# Fitting a nanobody to a helical face of phosphopantetheine adenylyltransferase

How does a binder grip a surface where nonpolar side chains lie among charged ones? Covering the nonpolar groups is favorable, but nearby carboxylates lose water in the process and need hydrogen bonds in return. This largely helical site on bacterial phosphopantetheine adenylyltransferase poses that problem.

The target sequence: MSTAVFPGSFDPVTTGHVDLIRRASRMFDRLVVGVLVNSAKQPLFSKEERVAMLREITADQDNIEVSSFEGLLVDFVKEQHADAIVRGLRTPGDFEYELPLAQANHKLSVQADTIFLASAPEYSYISSSAVRELLRYQADISGYVPETVLRYMREHGVVSN

The starting nanobody: DVQLVESGGGLVQAGGSLRVSCAASGRTFSISLVGWFRQAPGKEREFVAAITWFLGKTYYADSVKGRFTISRDSAKNTVYLQMNSLKPEDTAVYYCAAAEEVSVSKLRLPSFYEYWGQGTQVTVSS

Modelled complex:
């Protein structure tokens, strides 16, 4: 039984994240979407909100689990008995950032192998950071987040007007 | 734990409308899915509709699509089932159920739900 972890902050989850998660779930018997909890900044959504959104978004695939974690990714990988870490690459800059992290994780645990999944071209400009920046300027974020998430944001005053 | 109380059942003529409610209390933040099931005399309990608690995604049995609408009010911890164009075949005890997990493949199964109300009778006269 193969298990992978797809880690991220998902603050918020984007359409690009969902595409990668669904594609990764077809490659492994079990996929754990790992919601990283950190205390460094004011997140757009609480840990509980992010986990709940992801669970409902992925509810149509029973081999996807969503769990939060704090601390080292390699410890989470061990806890989940995972065979691999899956990360998405949208741009060459993502690769420059992600490769050293993957190497460091593998040095910490030989079982922490990272597999990179290329984002479809239509998601190359979509990121949680882009969403947060567009929200700051009250720009339209349609297509950046799942429609159910956008509705939630409107209902809870995250999207002004 | 979680407690569910249905209300709003009653007698209604065919073609009429009725709204049933399910009030949740206790550890309600652990709920991810609320479903409505019904059981007519001599029949097995069957799925009617479900709604995901957080994002409000809805699911319906084919027999009720277009006639029934499930909704929720998170501020009141209440789920509603608006039943329109009622038929005598809709006569049943309607049960509210809740689960801590959400699964599209399992949400139609009574065994997936951990918490159940005692039911409310809906009777549709011809």
């Amino acid at each position: 039984m193969s298990t992978a972890v797809f880690p991220g902050s998902f603050d918020p989850v984007t359409t690009g994240h969902v595409d990668l998660i669904r594609r990764a779930s077809r490659m492994f018997d079990r996929l754990v979407v790992g919601v990283l909890v950190n205390s460094a900044k004011q997140p757009l959504f609480s840990k509980e909100e992010r986990v709940a959104m992801l669970r409902e978004i992925t509810a149509d695939q029973d081999n996807i689990e969503v769990s939060s974690f704090e601390g080292l990714l390699v410890d989470f990988v061990k806890e989940q008995h995972a065979d691999a870490i899956v990360r998405g690459l949208r741009t060459p800059g993502d690769f420059e950032y992600e490769l050293p992290l993957a190497q460091a994780n593998h040095k910490l645990s030989v079982q922490a192998d990272t597999i990179f999944l290329a984002s479809a071209p239509e998601y190359s400009y979509i990121s949680s950071s882009a969403v947060r920046e567009l929200l700051r300027y009250q720009a339209d974020i349609s297509g950046y987040v799942p429609e159910t998430v956008l509705r939630y944001m409107r209902e809870h005053g995250v999207v002004s007007n | 734990d979680v407690q569910l109380v249905e209300s709003g059942g009653g007698l209604v003529q065919a073609g009429g409308s009725l709204r049933v409610s399910c009030a949740a209390s206790g550890r309600t933040f652990s709920i991810s899915l609320v479903g409505w099931f019904r059981q007519a005399p001599g029949k097995e309990r069957e799925f009617v509709a479900a709604i995901t608690w957080f994002l409000g995604k809805t699911y319906y049995a084919d027999s009720v699509k277009g006639r029934f609408t499930i909704s929720r009010d998170s501020a009141k911890n209440t789920v509603y089932l608006q039943m329109n164009s009622l038929k005598p075949e809709d006569t049943a005890v309607y049960y509210c159920a809740a689960a801590e997990e959400v699964s599209v493949s399992k949400l139609r199964l009574p065994s997936f739900y951990e918490y159940w109300g005692q039911g409310t009778q809906v009777t549709v006269s011809s």

Numbering runs sequentially along each chain, without an antibody scheme. Every structure and binding verdict here comes from computation, not experiment. Each step mutates the baseline, the best design so far.

## Step 1: T52H

Thr52, in the binder's CDR2 loop, rests against target Glu56 and hydrogen-bonds to it. Can histidine do the same job?

Predicted binding is far weaker, and no reliable pose emerges. The ring may be too large for a spot that suits a small hydroxyl.

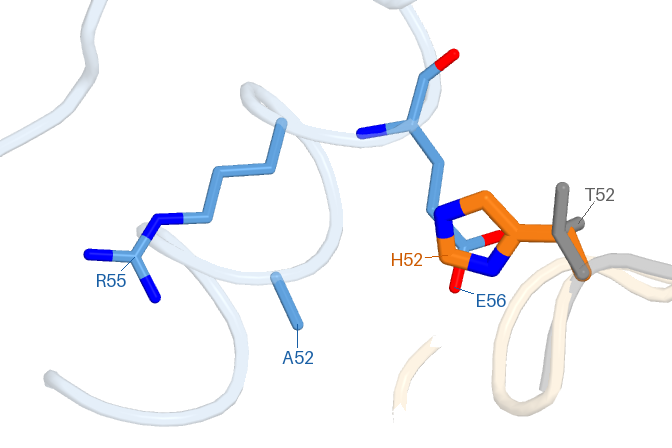
T52H overlaid on the baseline pose, with the old side chain gray, the new one orange, and target Ala52, Arg55 and Glu56 blue. These views use one predicted model apiece and draw its polar contacts as dashes; some don't hold up in repeat predictions, and the text doesn't count them.

## Step 2: F54Y/L55Q

In CDR2, Phe54 touches target Glu49, Ala52 and Tyr152, while Leu55 nestles among target Met53, Glu56, Ile57, Thr148, Val149 and Tyr152. Both backbones hydrogen-bond to Glu56. What if both side chains become more polar?

The pair comes out far behind in the prediction, without a dependable pose. Burying glutamine's amide in a mostly nonpolar pocket is plausibly costly, though tyrosine could share the blame.

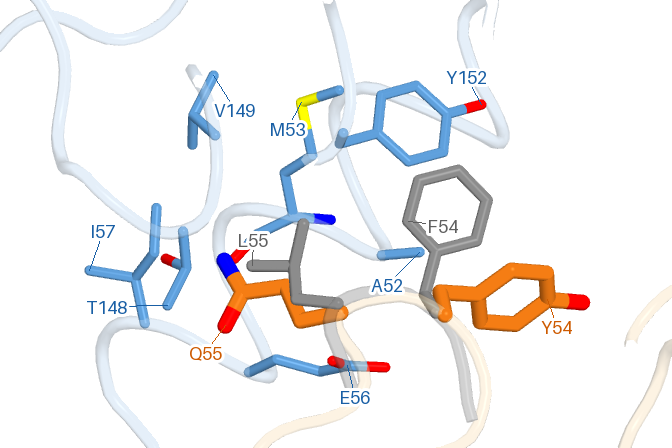
F54Y/L55Q overlaid on the baseline pose, with target residues including Met53, Glu56 and Tyr152.

## Step 3: G56Y

Binder Gly56, also in CDR2, only grazes target Glu56. Does an aromatic side chain here make a difference?

Predicted binding is about the same, so glycine stays. The tyrosine merely brushes target Glu56, Arg151 and Glu155, probably burying too little surface to matter.

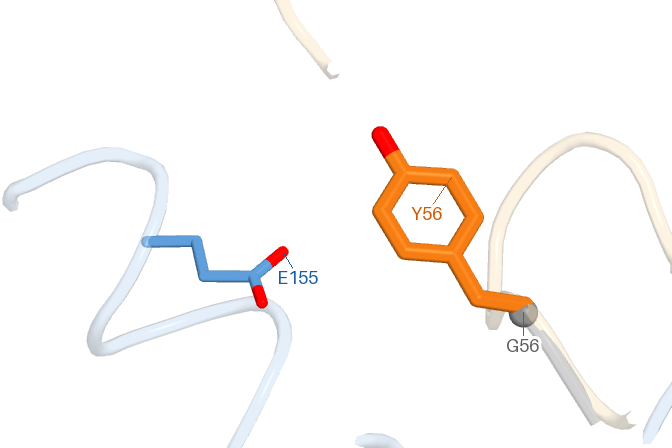
G56Y beside target Glu155.

## Step 4: F54I/V104K

Binder Phe54 lies against target Glu49, Ala52 and Tyr152. In CDR3, Val104 touches target Ala59 and Asp60, with a backbone-to-backbone hydrogen bond to Ala59. How do isoleucine and lysine compare?

They score about level with the baseline and are not kept. Ile54 trades Glu49 for target Met53, and Lys104 keeps the backbone bond. Elsewhere, new contacts, including a salt bridge from binder Glu101 to target Arg55, may offset those lost by binder Lys57 and Val102.

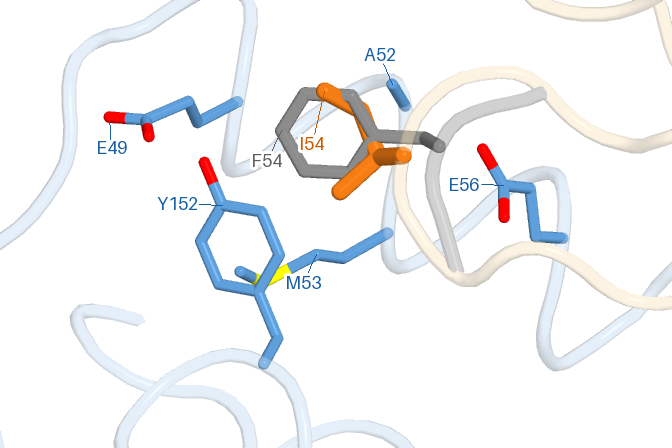
F54I with target Glu49, Ala52, Met53, Glu56 and Tyr152.

## Step 5: L55R/G56N

Binder Leu55 fills the pocket lined by target Met53, Ile57 and Val149, while neighboring Gly56 makes little contact. Are arginine and asparagine suitable substitutes?

Predicted affinity falls sharply, and the binder cannot be placed with confidence. A long, charged side chain in that pocket is the likelier cause, but losing glycine's flexibility may also matter.

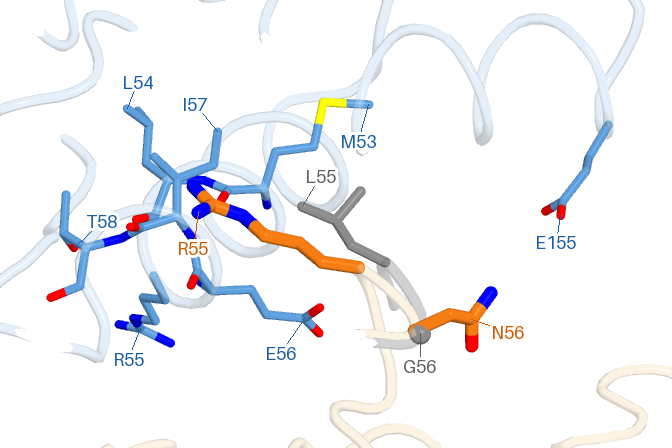
L55R/G56N overlaid on the baseline pose, with target residues including Met53, Glu56, Ile57 and Glu155.

## Step 6: S32Y/E101D

Ser32 in CDR1 scarcely reaches target Glu56, and Glu101 in CDR3 has no steady partner. What comes of enlarging the first and shortening the second?

The result is a predicted gain, and both mutations enter the baseline. Tyr32 lies against target Ala52 and Arg55 and hydrogen-bonds to the arginine, while Asp101 still lacks a steady contact. That points toward tyrosine, although the two effects are not separated.

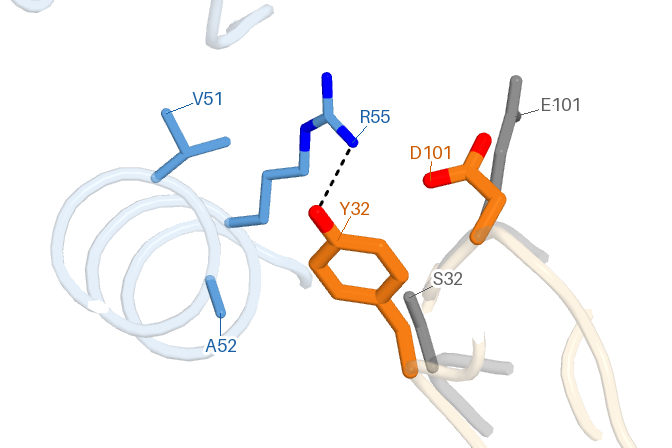
S32Y/E101D with target Val51, Ala52 and Arg55.

## Step 7: Y32L

Binder Tyr32 now touches target Ala52 and hydrogen-bonds to Arg55. What happens with leucine, whose side chain cannot form that bond?

Predicted affinity rises, and Leu32 is carried forward. It keeps the packing against both residues, and binder Phe54 meets target Glu49 as it did at the start. Covering this patch seems to matter more than the hydrogen bond.

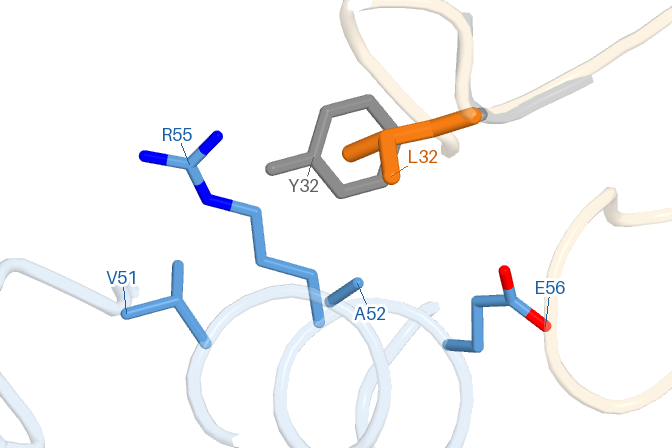
Y32L with target Val51, Ala52, Arg55 and Glu56.

## Step 8: F54V

The ring of binder Phe54 spans target Glu49, Ala52 and Tyr152. How does the much smaller valine fare?

It comes out ahead in the prediction and joins the baseline. Val54 retains Ala52, Tyr152 and the backbone bond to target Glu56, although binder Trp53 loses its own backbone bond to Glu56. A compact side chain may seat more easily, but the contacts alone do not explain the gain.

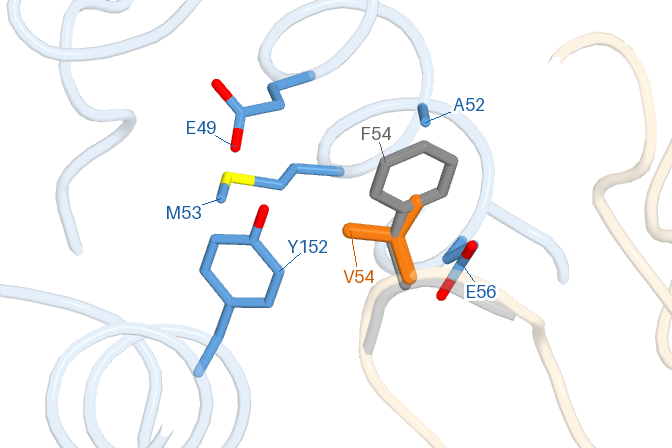
F54V with target Glu49, Ala52, Met53, Glu56 and Tyr152.

## Step 9: V102Y

Val102 in CDR3 sits against target Arg55, Glu56 and Ala59. What does tyrosine's broader surface do here?

It brings a large predicted loss and leaves the pose uncertain. Valine probably occupies a shallow space against the helix, with no room for a ring.

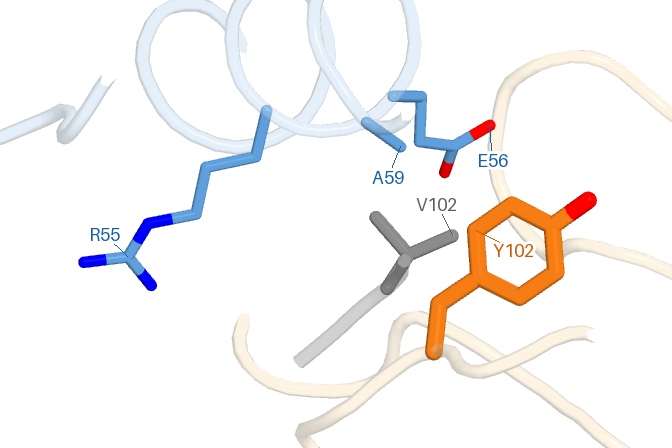
V102Y with target Arg55, Glu56 and Ala59.

## Step 10: L55P/S103N/V104L

Binder Leu55 fills its pocket, its backbone now bonding to target Glu56 and Arg151. In CDR3, Ser103 hydrogen-bonds to target Asp62, and Val104 touches target Ala59 and Asp60. Can all three change together?

The variant scores far below the baseline, with no trustworthy pose. Proline restricts the backbone and removes its amide hydrogen, making it a natural suspect, though either CDR3 mutation could contribute.

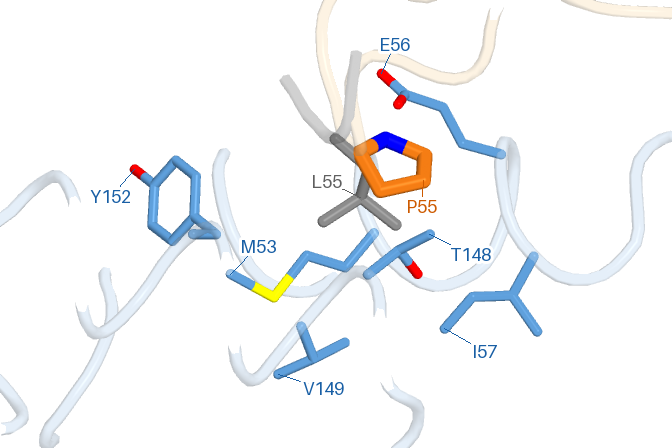
L55P overlaid on the baseline pose, with target Met53, Glu56, Ile57, Thr148, Val149 and Tyr152.

## Step 11: S103D

Binder Ser103 hydrogen-bonds to target Asp62. Will aspartate, another short polar residue, serve?

Predicted binding is much weaker. Asp103 only skims target Ala59, and binder Ser105 also loses its bond to Asp62. Replacing a hydrogen-bond donor with a carboxylate likely repels Asp62 and unsettles this stretch of the loop.

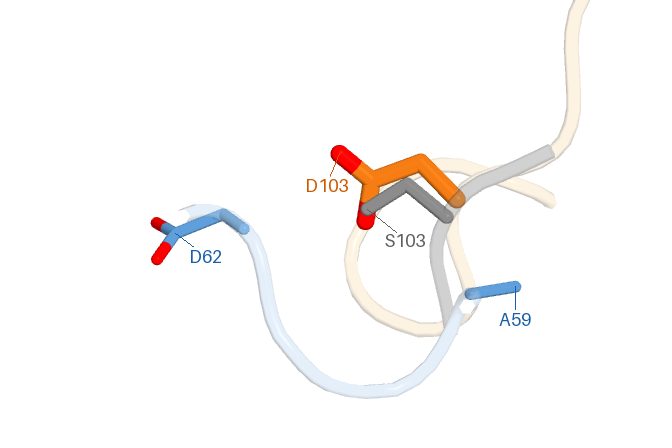
S103D with target Ala59 and Asp62.

## Step 12: L32R/V102F

Binder Leu32 touches target Ala52 and Arg55, and binder Val102 meets target Arg55, Glu56 and Ala59. What follows when both grow?

Predicted affinity falls steeply, and no convincing pose is found. Phenylalanine may crowd the helix, as suspected for tyrosine at 102, and Arg32 would bring positive charge near Arg55. Either could be responsible.

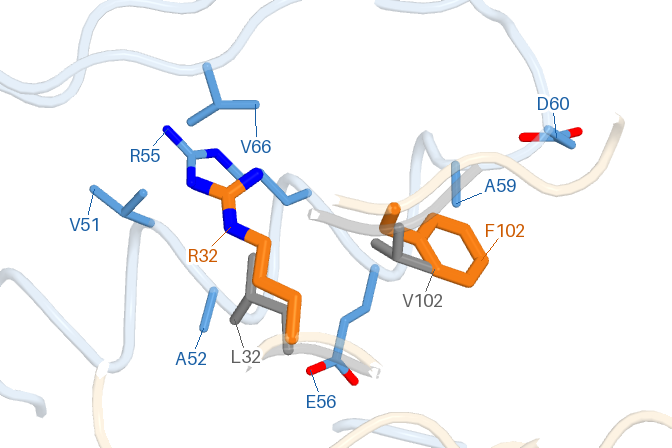
L32R/V102F overlaid on the baseline pose, with target residues including Ala52, Arg55, Glu56 and Ala59.

## Step 13: T52S/L55I/S103D

Binder Thr52 bonds to target Glu56, Leu55 occupies the pocket, and Ser103 bonds to target Asp62. How do two conservative CDR2 mutations combine with the aspartate?

The trio lands far behind in the prediction, its placement unresolved. S103D causes a large predicted loss by itself, so this says little about the other two.

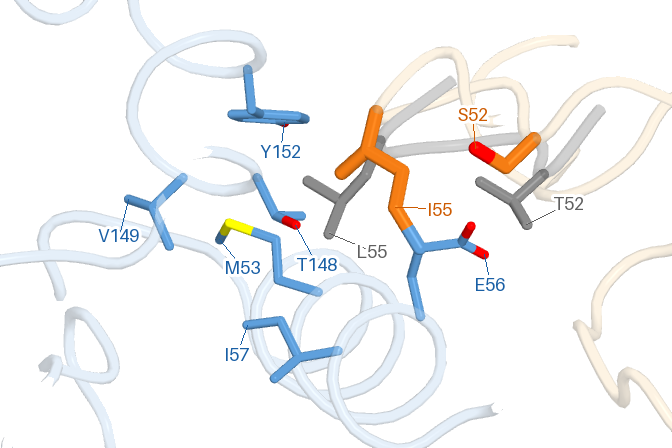
T52S and L55I with target Met53, Glu56, Ile57, Thr148, Val149 and Tyr152.

## Step 14: L32T

Binder Leu32 covers target Ala52 and Arg55. Does the smaller, more polar threonine shift the balance?

Predicted affinity hardly moves, and leucine stays. Thr32 touches target Ala52 and Glu56, while binder Phe29, Val54 and Glu100 pick up contacts with target Glu48, Met53 and Arg55, respectively. These adjustments may compensate for the smaller side chain.

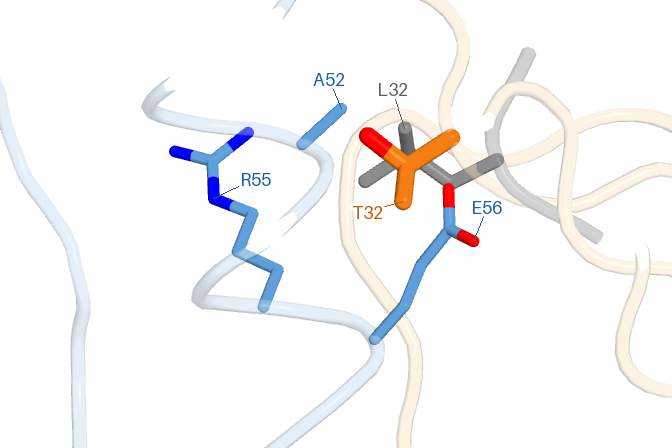
L32T with target Ala52, Arg55 and Glu56.

## Step 15: L32Y/K57I/E100R

Binder Leu32 contacts target Ala52 and Arg55, Lys57 in CDR2 hydrogen-bonds to the backbone of target Glu56, and Glu100 in CDR3 hardly reaches Arg55. What does restoring tyrosine alongside two charge changes do?

Predicted binding is stronger, and all three mutations enter the baseline. Tyr32 regains its bond to Arg55, binder Ile57 rests on target Glu56 and Thr148, and the backbone of binder Gly56 bonds to target Arg151. Arg100 remains peripheral. Since tyrosine scored below leucine earlier, the gain may come from the other mutations, but neither is tested alone.

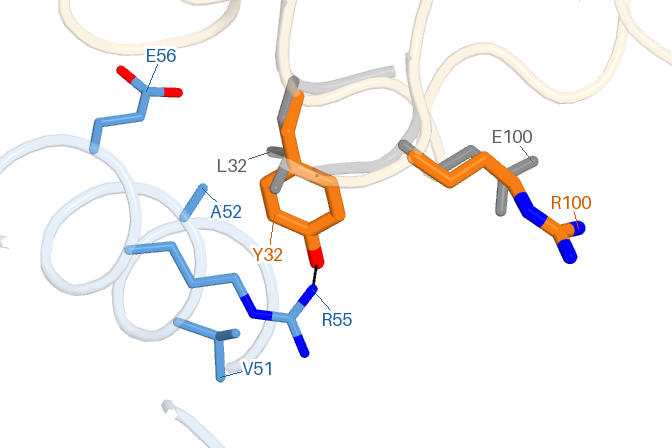
L32Y and E100R with target Val51, Ala52, Arg55 and Glu56.

## Step 16: V102E

Binder Val102 lies against target Arg55, Glu56 and Ala59. How does glutamate fare beside one positive and one negative neighbor?

The predicted loss is large, with no credible pose. Repulsion from Glu56 may contribute, but together with the aromatic substitutions, this suggests a space suited to something small and nonpolar.

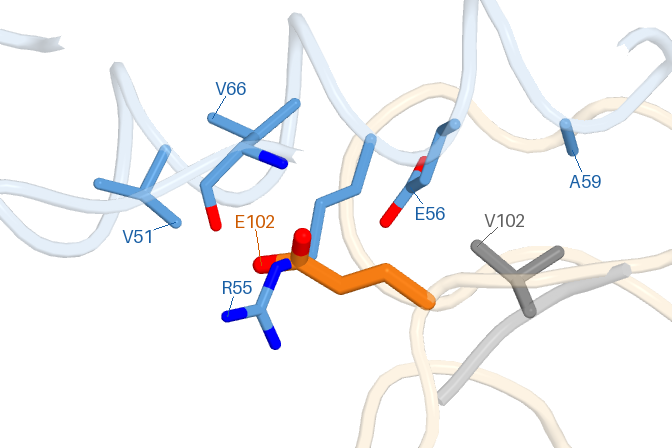
V102E overlaid on the baseline pose, with target residues including Arg55, Glu56 and Ala59.

## Step 17: L55I

Binder Leu55 contacts target Met53, Glu56, Ile57, Thr148, Val149 and Tyr152. Does the pocket distinguish leucine from its isomer?

Isoleucine scores far below the baseline. It keeps Glu56, Thr148 and Tyr152 but loses target Met53, Ile57 and Val149, and the backbone bonds from binder positions 55 and 56 to target Arg151 disappear. Branching nearer the backbone probably keeps it from reaching as deep.

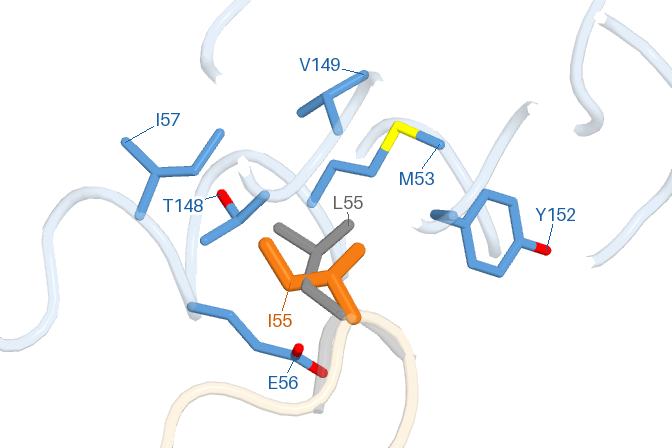
L55I with target Met53, Glu56, Ile57, Thr148, Val149 and Tyr152.

## Step 18: I57Y

Binder Ile57 leans on target Glu56 and Thr148. What changes with a ring and a hydroxyl?

The prediction is essentially a tie, so isoleucine remains. Tyr57 adds contact with target Ile57 and a hydrogen bond to Thr148, but binder Gly56 loses its bond to target Arg151. These changes may cancel.

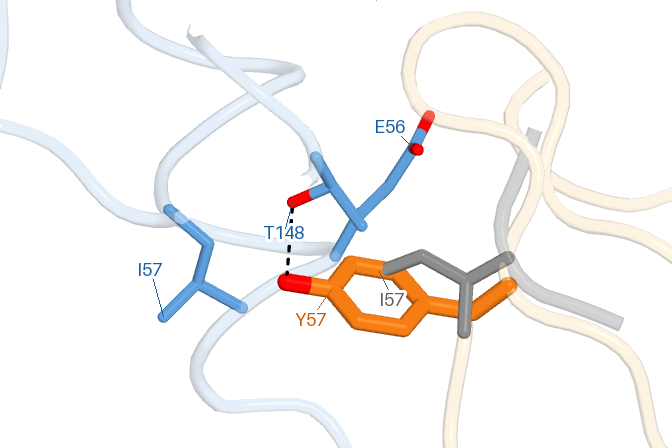
Binder mutation I57Y with target Glu56, Ile57 and Thr148.

## The resulting design and what the target asks of it

The best design is the baseline from step 15, carrying S32Y/F54V/K57I/E100R/E101D. Its predicted binding is far stronger than the starting nanobody's, and its interface is modelled with confidence.

Its sequence: DVQLVESGGGLVQAGGSLRVSCAASGRTFSIYLVGWFRQAPGKEREFVAAITWVLGITYYADSVKGRFTISRDSAKNTVYLQMNSLKPEDTAVYYCAAARDVSVSKLRLPSFYEYWGQGTQVTVSS

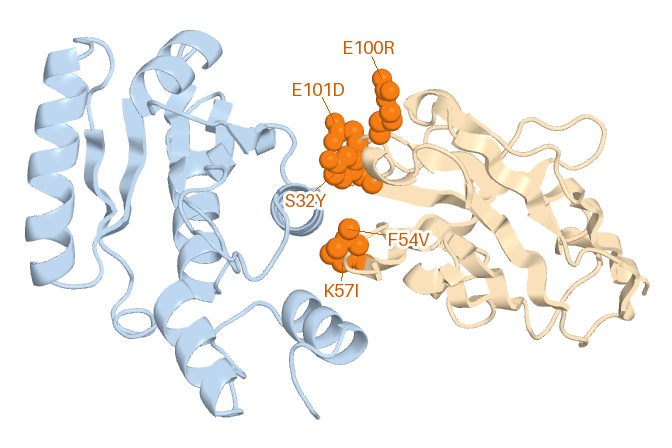
The final complex, with the target pale blue, the binder pale orange, and side chains that differ from the start as orange spheres.

The predictions favor a CDR2 anchored by Leu55, which reaches target Met53, Ile57 and Val149. Around it, binder Thr52 and the loop's backbone supply hydrogen bonds to target Glu56, with further backbone bonds to Arg151. Valine is preferred over phenylalanine at binder position 54, while position 57 accepts isoleucine or tyrosine.

In CDR3, they favor small, nonpolar Val102, a backbone bond from position 104 to target Ala59, and serines at 103 and 105 facing target Asp62. CDR1 position 32 is more permissive, with leucine, threonine and tyrosine all covering target Ala52. Framework Arg72 forms a modelled salt bridge to target Glu155, though no step tests it.

The predictions argue against replacing binder Leu55, even with isoleucine, and against histidine at 52, bulk or negative charge at 102, and a carboxylate at 103. At these positions, they favor side chains that fit closely and give the target's acids a hydrogen-bond partner.